# Side-chain substitutions in a minibinder against a plasmid stabilization protein

The target was a plasmid stabilization system protein from Alphaproteobacteria, or possibly one domain of it.

Target sequence: MTEERFEVELTQGAEDDLETIHVYLAEHRSAEAAESLLDAFLEKIHTLERYPDRGSIPKELETLGIREFRQVLLDPYRLIYRVIGSKVFILVIADGRRDMQALLERRLLAR

The site combined strand residues with neighboring helices and loops. It was approached by a 66-residue minibinder.

Starting binder sequence: SELERMHEDKLRQIRKVAREYFAVMKKVRETKDGKKRKELEEEADTVGKELFILIVQLGMIEIAMQ

Here is the predicted structure of the unmutated complex.
Amino acid sequence: MTEERFEVELTQGAEDDLETIHVYLAEHRSAEAAESLLDAFLEKIHTLERYPDRGSIPKELETLGIREFRQVLLDPYRLIYRVIGSKVFILVIADGRRDMQALLERRLLAR
Amino acid sequence: SELERMHEDKLRQIRKVAREYFAVMKKVRETKDGKKRKELEEEADTVGKELFILIVQLGMIEIAMQ
């Protein structure tokens, strides 16, 4: 079948998420852990460029009848994204254990 | 522009609900009665889901602004 290529973009919020997580890992774990996160993120980008429909629908959104978003794991984080036309927009990168405080701090205190 | 106003309005909405979320979480931490604590935890979970939706909506406004 015809293979489609999607352009993956991050919202400003998702860029802030990734940067904050990277800084956290570098400061509290190791430079290697921070770099491993970036490597894993790039692998997810490559997968989304070809197979964006393989992500699951986030359960907390599905139970509310919201099915427009998908997620893939970036263990222990998840990437929340939406496909619009030939583009994939990553909106949120968050801890899969529902760390709402950290997510709110990134969104509200980041400017 | 209209998109910038929508973005500011969404942030204002998120701040309002976030204050509710943190207030409920404070009550959870202060409550020892198991039944009361569980009821508060369910309330916190409900507000937390609302916040998650609002954050996703903020991201959608950011997509439109690009």
């Amino acid at each position: 079948m015809t293979e489609e290529r999607f352009e993956v973009e991050l919202t400003q919020g998702a860029e802030d998420d990734l940067e904050t997580i990277h800084v956290y890992l570098a400061e509290h774990r190791s430079a290697e852990a921070a770099e491993s996160l970036l490597d894993a993120f790039l692998e997810k980008i490559h997968t989304l460029e070809r197979y964006p429909d393989r992500g699951s629908i986030p359960k907390e959104l599905e139970t509310l009848g919201i099915r427009e978003f998908r997620q893939v794991l970036l263990d222990p984080y998840r990437l929340i994204y939406r496909v619009i036309g030939s583009k994939v927009f990553i909106l949120v990168i968050a801890d899969g254990r529902r760390d709402m405080q950290a997510l709110l701090e990134r969104r509200l205190l980041a400017r | 522009s209209e998109l910038e106003r929508m973005h500011e309005d969404k942030l204002r909405q998120i701040r309002k609900v976030a204050r509710e979320y943190f207030a409920v979480m404070k009550k959870v931490r202060e409550t020892k009665d198991g039944k009361k604590r569980k009821e508060l935890e369910e309330e916190a979970d409900t507000v937390g889901k609302e916040l998650f939706i609002l954050i996703v909506q903020l991201g959608m406004i950011e997509i439109a602004m690009q």

Binder helix 1 initially lay against target M100, Q101, L104 and L108, while helix 2 extended from target R98 past L61 and F69 to T11 and F89. All structures and effects on binding were computed, and none was tested experimentally. Each variant carried one substitution in the incumbent, the best design up to that point, and was compared with it.

## The first half of helix 2

Substituting F to K at position 52 gave a poorer predicted binder. The phenylalanine had packed against target E60, L61 and I80, whereas the lysine variant could not be placed reliably. A flexible, charged side chain was probably a poor replacement for a ring among these largely nonpolar neighbors.

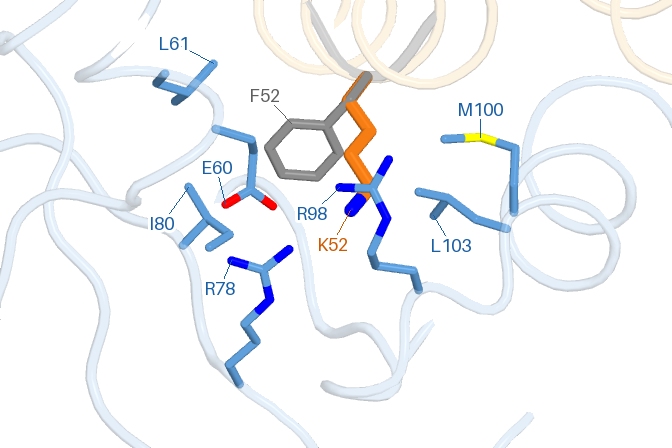
F to K at position 52, overlaid on the incumbent's pose near target E60, L61 and I80, with the old side chain gray, the new one orange and target residues blue. Dashes in these pictures mark polar contacts in a single prediction; only those that persist from model to model count as bonds in the text.

With L to I at position 51, predicted affinity rose. Leucine had touched target M100 and L104, and isoleucine kept only L104, but binder I55 gained target V92 and binder E62 gained target T11. The benefit may therefore have come from a shift in how the helix sat. This variant became the incumbent.

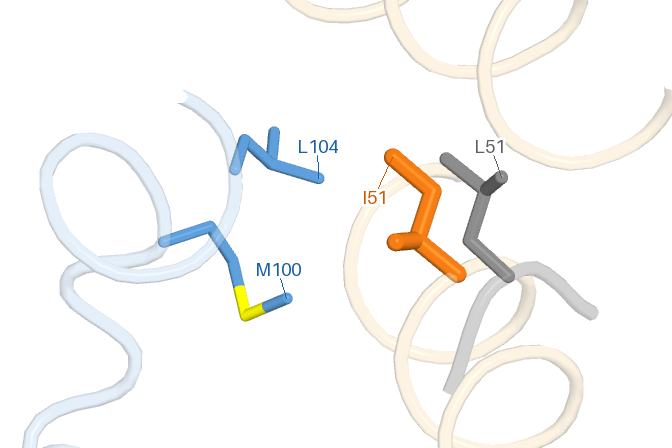
L to I at position 51, with target M100 and L104.

Predicted affinity fell with D to Q at position 45, and the variant had no dependable pose. The aspartate had formed a salt bridge with target R98 in the starting design but had no consistent partner in the incumbent. Its contacts thus did not explain the loss, although longer-range attraction to R98 may have mattered.

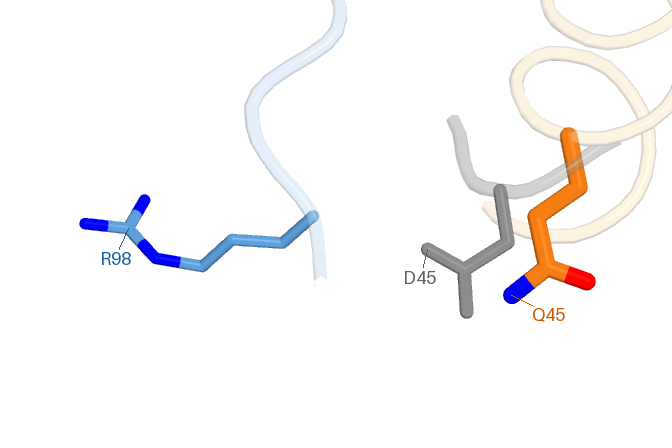
D to Q at position 45, with target R98.

The substitution V to A at position 56 left predicted affinity about the same. Alanine still met target F69 and L91. Among other shifts, binder F52 exchanged target E60 for A94 and G96, and binder I53 lost target L64. The interface seemed able to settle around the smaller residue, and the incumbent was retained.

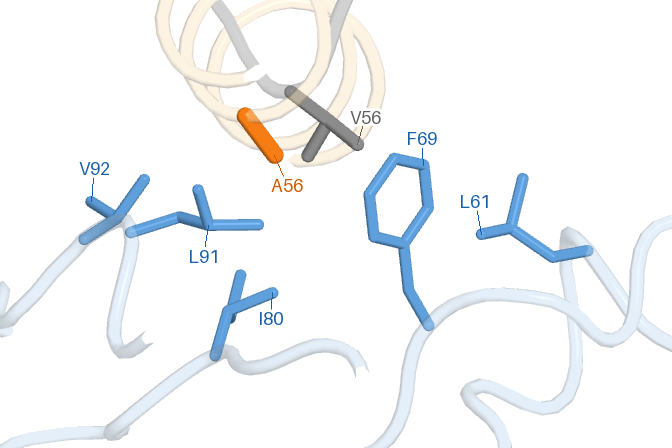
V to A at position 56, with target F69 and L91.

A far poorer predicted binder resulted from F to Y at position 52. The packing against target E60, L61 and I80 gave way to an uncertain pose. Since tyrosine adds only a hydroxyl, this site probably lacked room or a hydrogen-bond partner for it, consistent with the poor tolerance of lysine's polar tip.

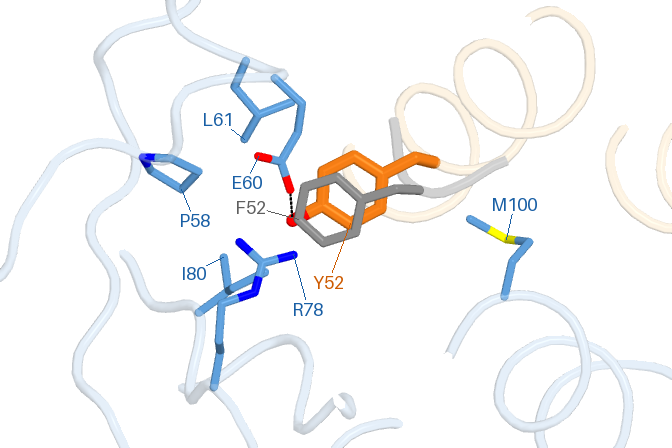
F to Y at position 52, with target E60, L61 and I80.

On changing G to F at position 48, predicted affinity fell sharply. Glycine had only grazed target M100, and no reliable complex was obtained with phenylalanine. The helix may have passed too close to the target here to admit a ring.

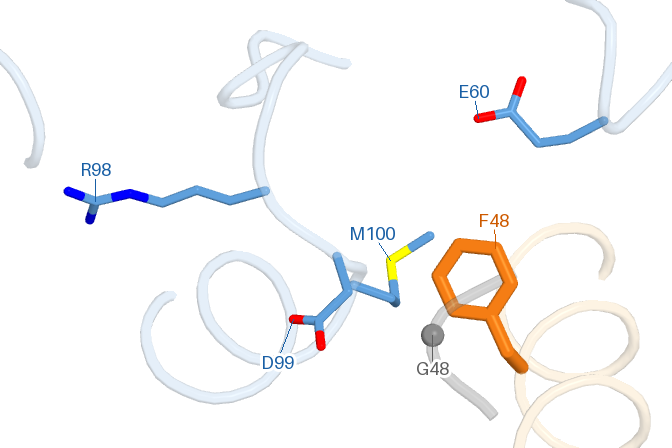
G to F at position 48, with target R98, D99 and M100.

## Helix 2 alongside target R107, L91 and M100

The variant with L to I at position 58 was a much poorer predicted binder and lacked a well-defined pose. Leucine had made only marginal contact with target R107, so lost packing was an unlikely cause. Isoleucine's branch next to the backbone may instead have disturbed the helix locally.

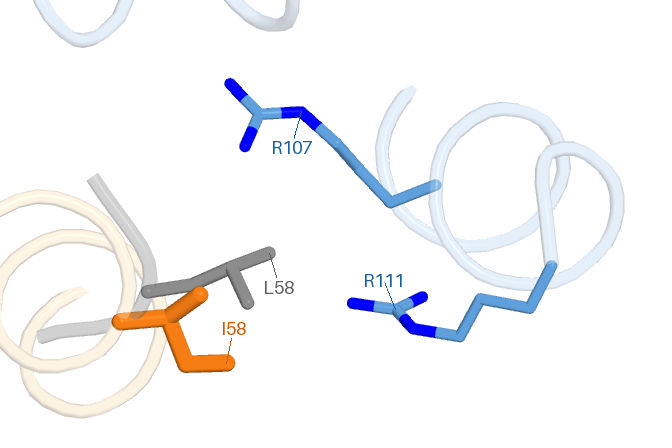
L to I at position 58, with target R107 and R111.

Predicted affinity dropped steeply with G to A at position 59. Glycine had lightly brushed target T11 and L91, and the added methyl left the binder without a convincing placement. The absence of a side chain probably allowed the helix to lie close to the target.

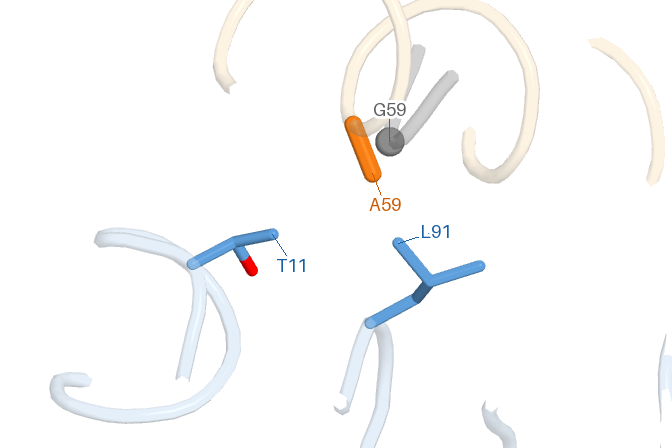
G to A at position 59, with target T11 and L91.

Substituting I to F at position 55 produced a far better predicted binder. Isoleucine had packed on target V92 and L103; phenylalanine gave up V92, kept L103 and reached L104 and R107. Binder I14 also gained target L108, and binder F52 gained target P58. The ring plausibly filled space against the two leucines and the arginine's aliphatic stem. The new incumbent carried both I51 and F55.

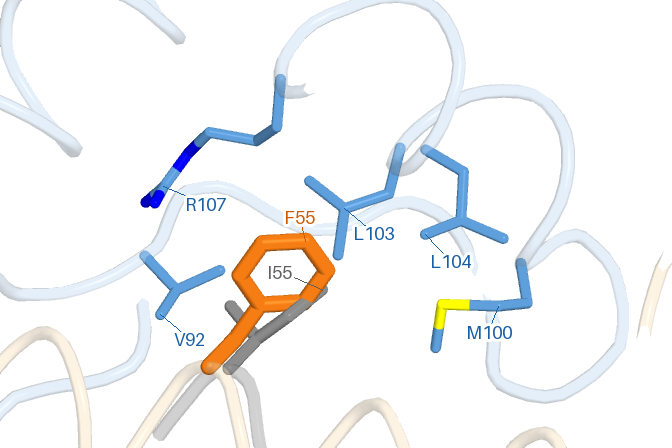
I to F at position 55, with target V92, L103, L104 and R107.

With V to Y at position 56, predicted affinity fell by a large margin. Tyrosine kept valine's contacts with target L61 and F69 and added I80 and V92. However, binder F52 acquired new neighbors, and binder Y21 lost its packing on target Q101 and L104. At a position that tolerated alanine, the bulky phenol may have displaced the binder, outweighing any local gain.

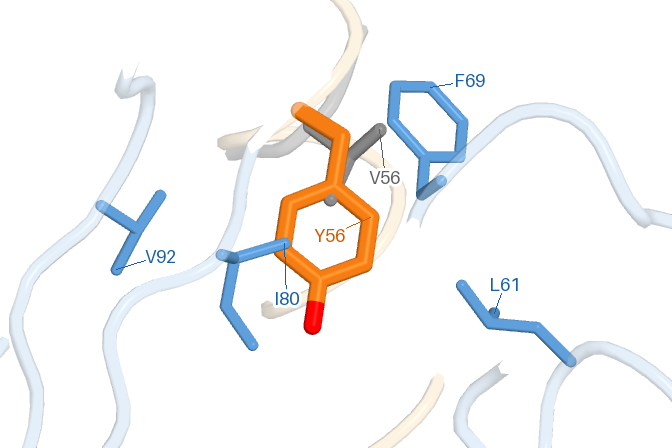
V to Y at position 56, with target L61, F69, I80 and V92.

No clear change in predicted affinity followed G to S at position 48. Serine rested against target M100, which glycine had scarcely reached, but the substitution was not kept. Together with the phenylalanine variant, this suggested room for a small side chain only.

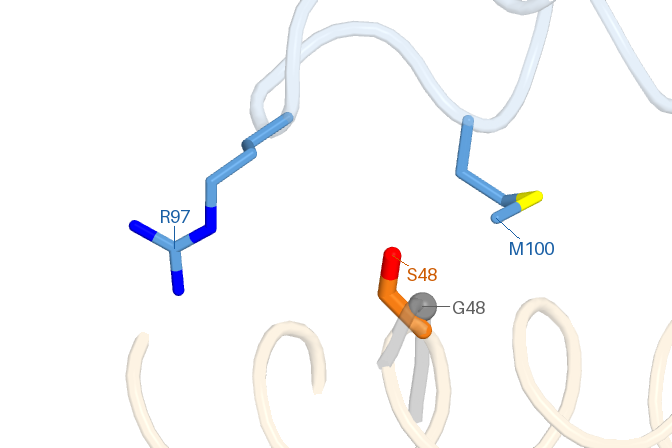
G to S at position 48, with target R97 and M100.

## Helix 1 against target L104 and L108

The substitution I to E at position 14 yielded a much poorer predicted binder. Isoleucine had packed on target L108, while the glutamate variant had no trustworthy pose. Although target R107 and R111 lay nearby, their charge apparently could not make up for placing a carboxylate against a leucine.

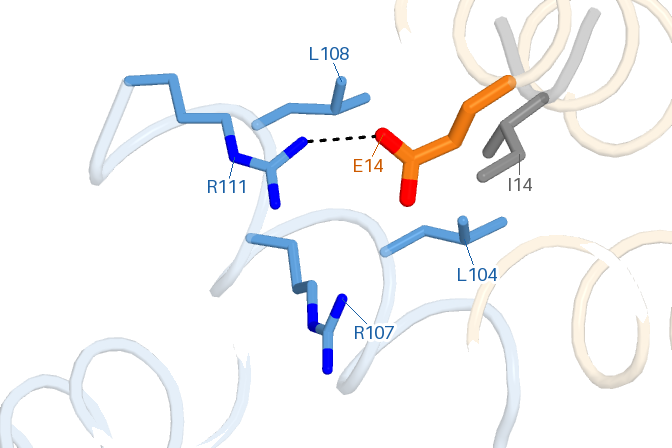
I to E at position 14, with target R107, L108 and R111.

For A to V at position 18, predicted affinity fell markedly. Alanine had sat against target L104, and with valine the binding geometry became uncertain. Two extra methyl groups probably crowded a close fit, and valine is also less suited to helices.

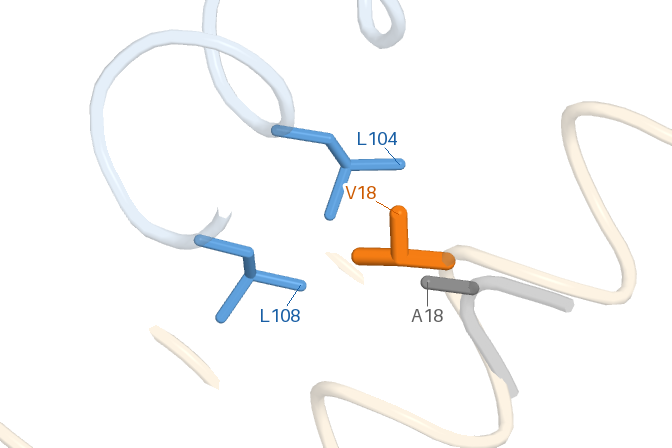
A to V at position 18, overlaid on the incumbent's pose, with target L104 and L108.

## The binder's C-terminal region

Predicted affinity was essentially unchanged by L to A at position 58, and the incumbent stayed. The faint contact with target R107 disappeared, binder I63 gained target I84, and binder F52 lost target R78. Leucine thus seemed dispensable, supporting the idea that isoleucine's shape had caused the earlier loss.

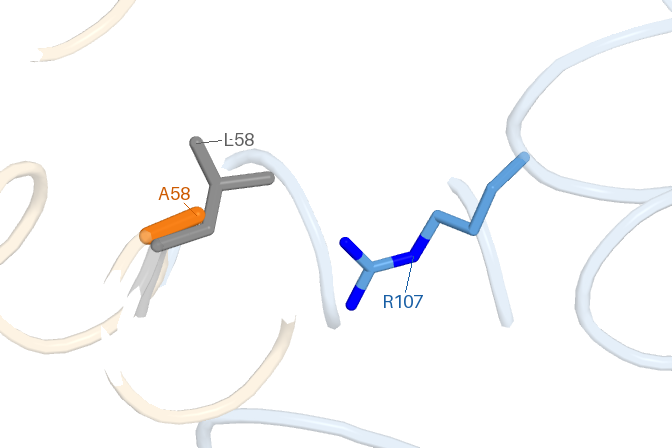
L to A at position 58, with target R107.

Changing Q to L at position 66 raised predicted affinity. The terminal glutamine had only skimmed target E9, L10, T11 and F89, whereas leucine packed on F89. Target L91 also gained binder V56 as a partner and lost binder I63. A nonpolar side chain probably covered the exposed ring better, and this variant became the incumbent.

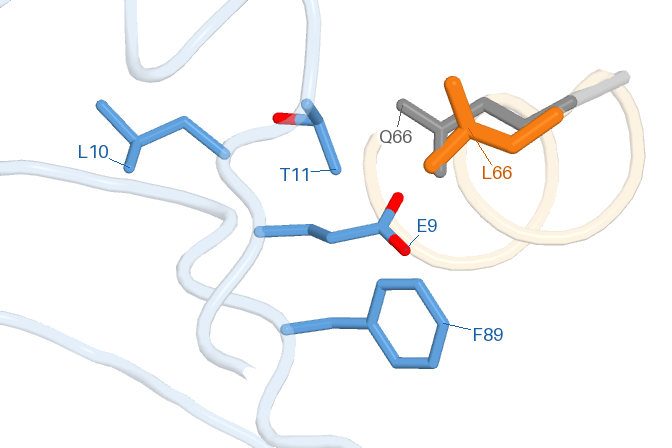
Q to L at position 66, with target E9, L10, T11 and F89.

## The rim near target Q101 and E60

The variant with F to Y at position 22 was a comparable predicted binder and was not adopted. Phenylalanine had contacted target Q101 and L104, and tyrosine retained only L104. Unlike at position 52, the hydroxyl was tolerated, perhaps because it could face solvent.

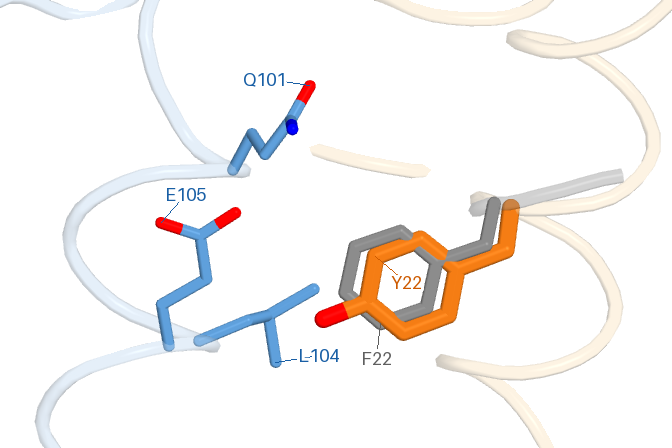
F to Y at position 22, with target Q101, L104 and E105.

After K to S at position 49, predicted affinity held about level, so the lysine was kept. Both side chains packed against target E60. Lysine had formed no salt bridge there, which may explain why its charge was expendable.

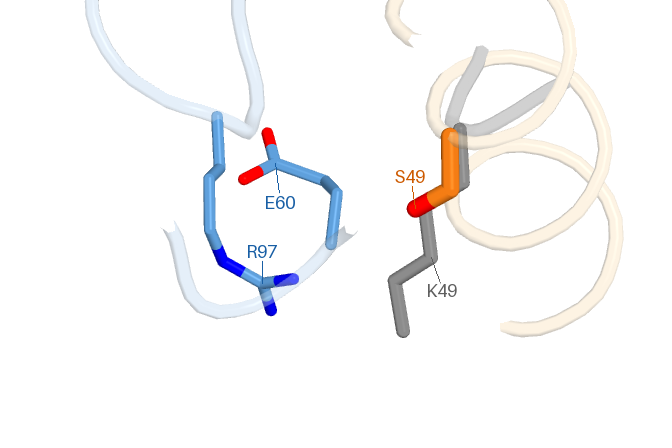
K to S at position 49, with target E60 and R97.

Predicted affinity declined with Y to F at position 21. Both rings packed on target M100, Q101 and L104, but only tyrosine formed a hydrogen bond to the Q101 backbone. Losing that bond was the likeliest cause, and the incumbent remained in place.

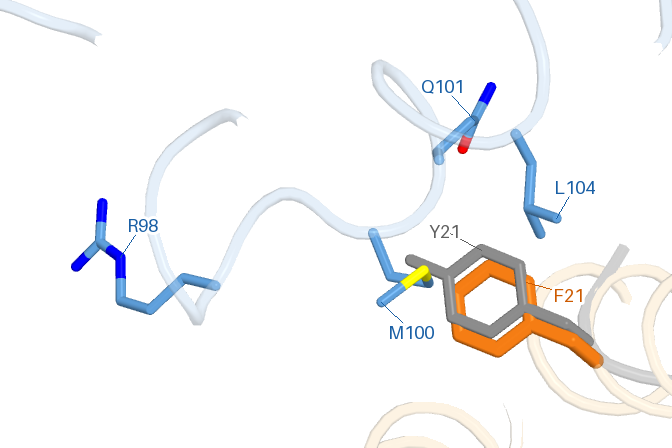
Y to F at position 21, with target M100, Q101 and L104.

## The interface as a whole

The best design combined L to I at position 51, I to F at position 55 and Q to L at position 66. It was a far better predicted binder than the starting design, with a confidently modeled interface.

Final binder sequence: SELERMHEDKLRQIRKVAREYFAVMKKVRETKDGKKRKELEEEADTVGKEIFILFVQLGMIEIAML

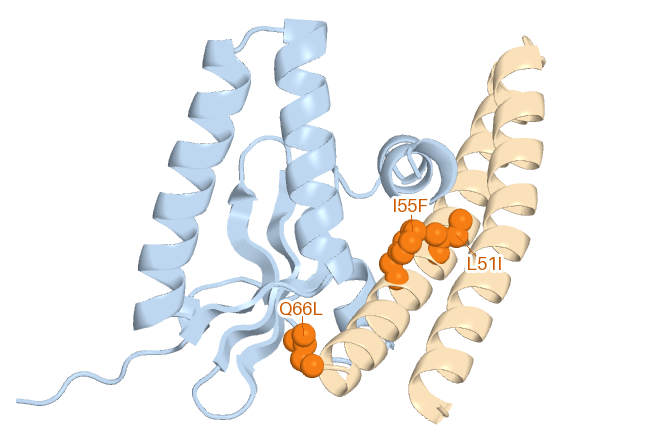
The final complex, with the target pale blue, the binder pale orange and the side chains that differ from the start shown as orange spheres.

The predictions favored mainly nonpolar packing against this target. Two binder phenylalanines appeared central: F52 against target P58, E60, L61, R78 and I80, and F55 against target M100, L103, L104 and R107. They were supported by aliphatic binder residues, with I14 on target L108, I51 on M100 and L104, and L66 on F89. Binder Y21 was best kept with its hydroxyl, for the target Q101 backbone, and aspartate was preferred to glutamine at position 45. Binder E62 hydrogen-bonded to target T11 and the G13 backbone, but was never varied.

Close approaches favored small binder residues: alanine at 18, glycine or serine at 48, valine or alanine at 56, and glycine at 59. Positions 22 and 49 accepted the alternatives tried. The predictions argued against added bulk at the tight positions, lysine or tyrosine at 52, a negative charge at 14 and isoleucine at 58.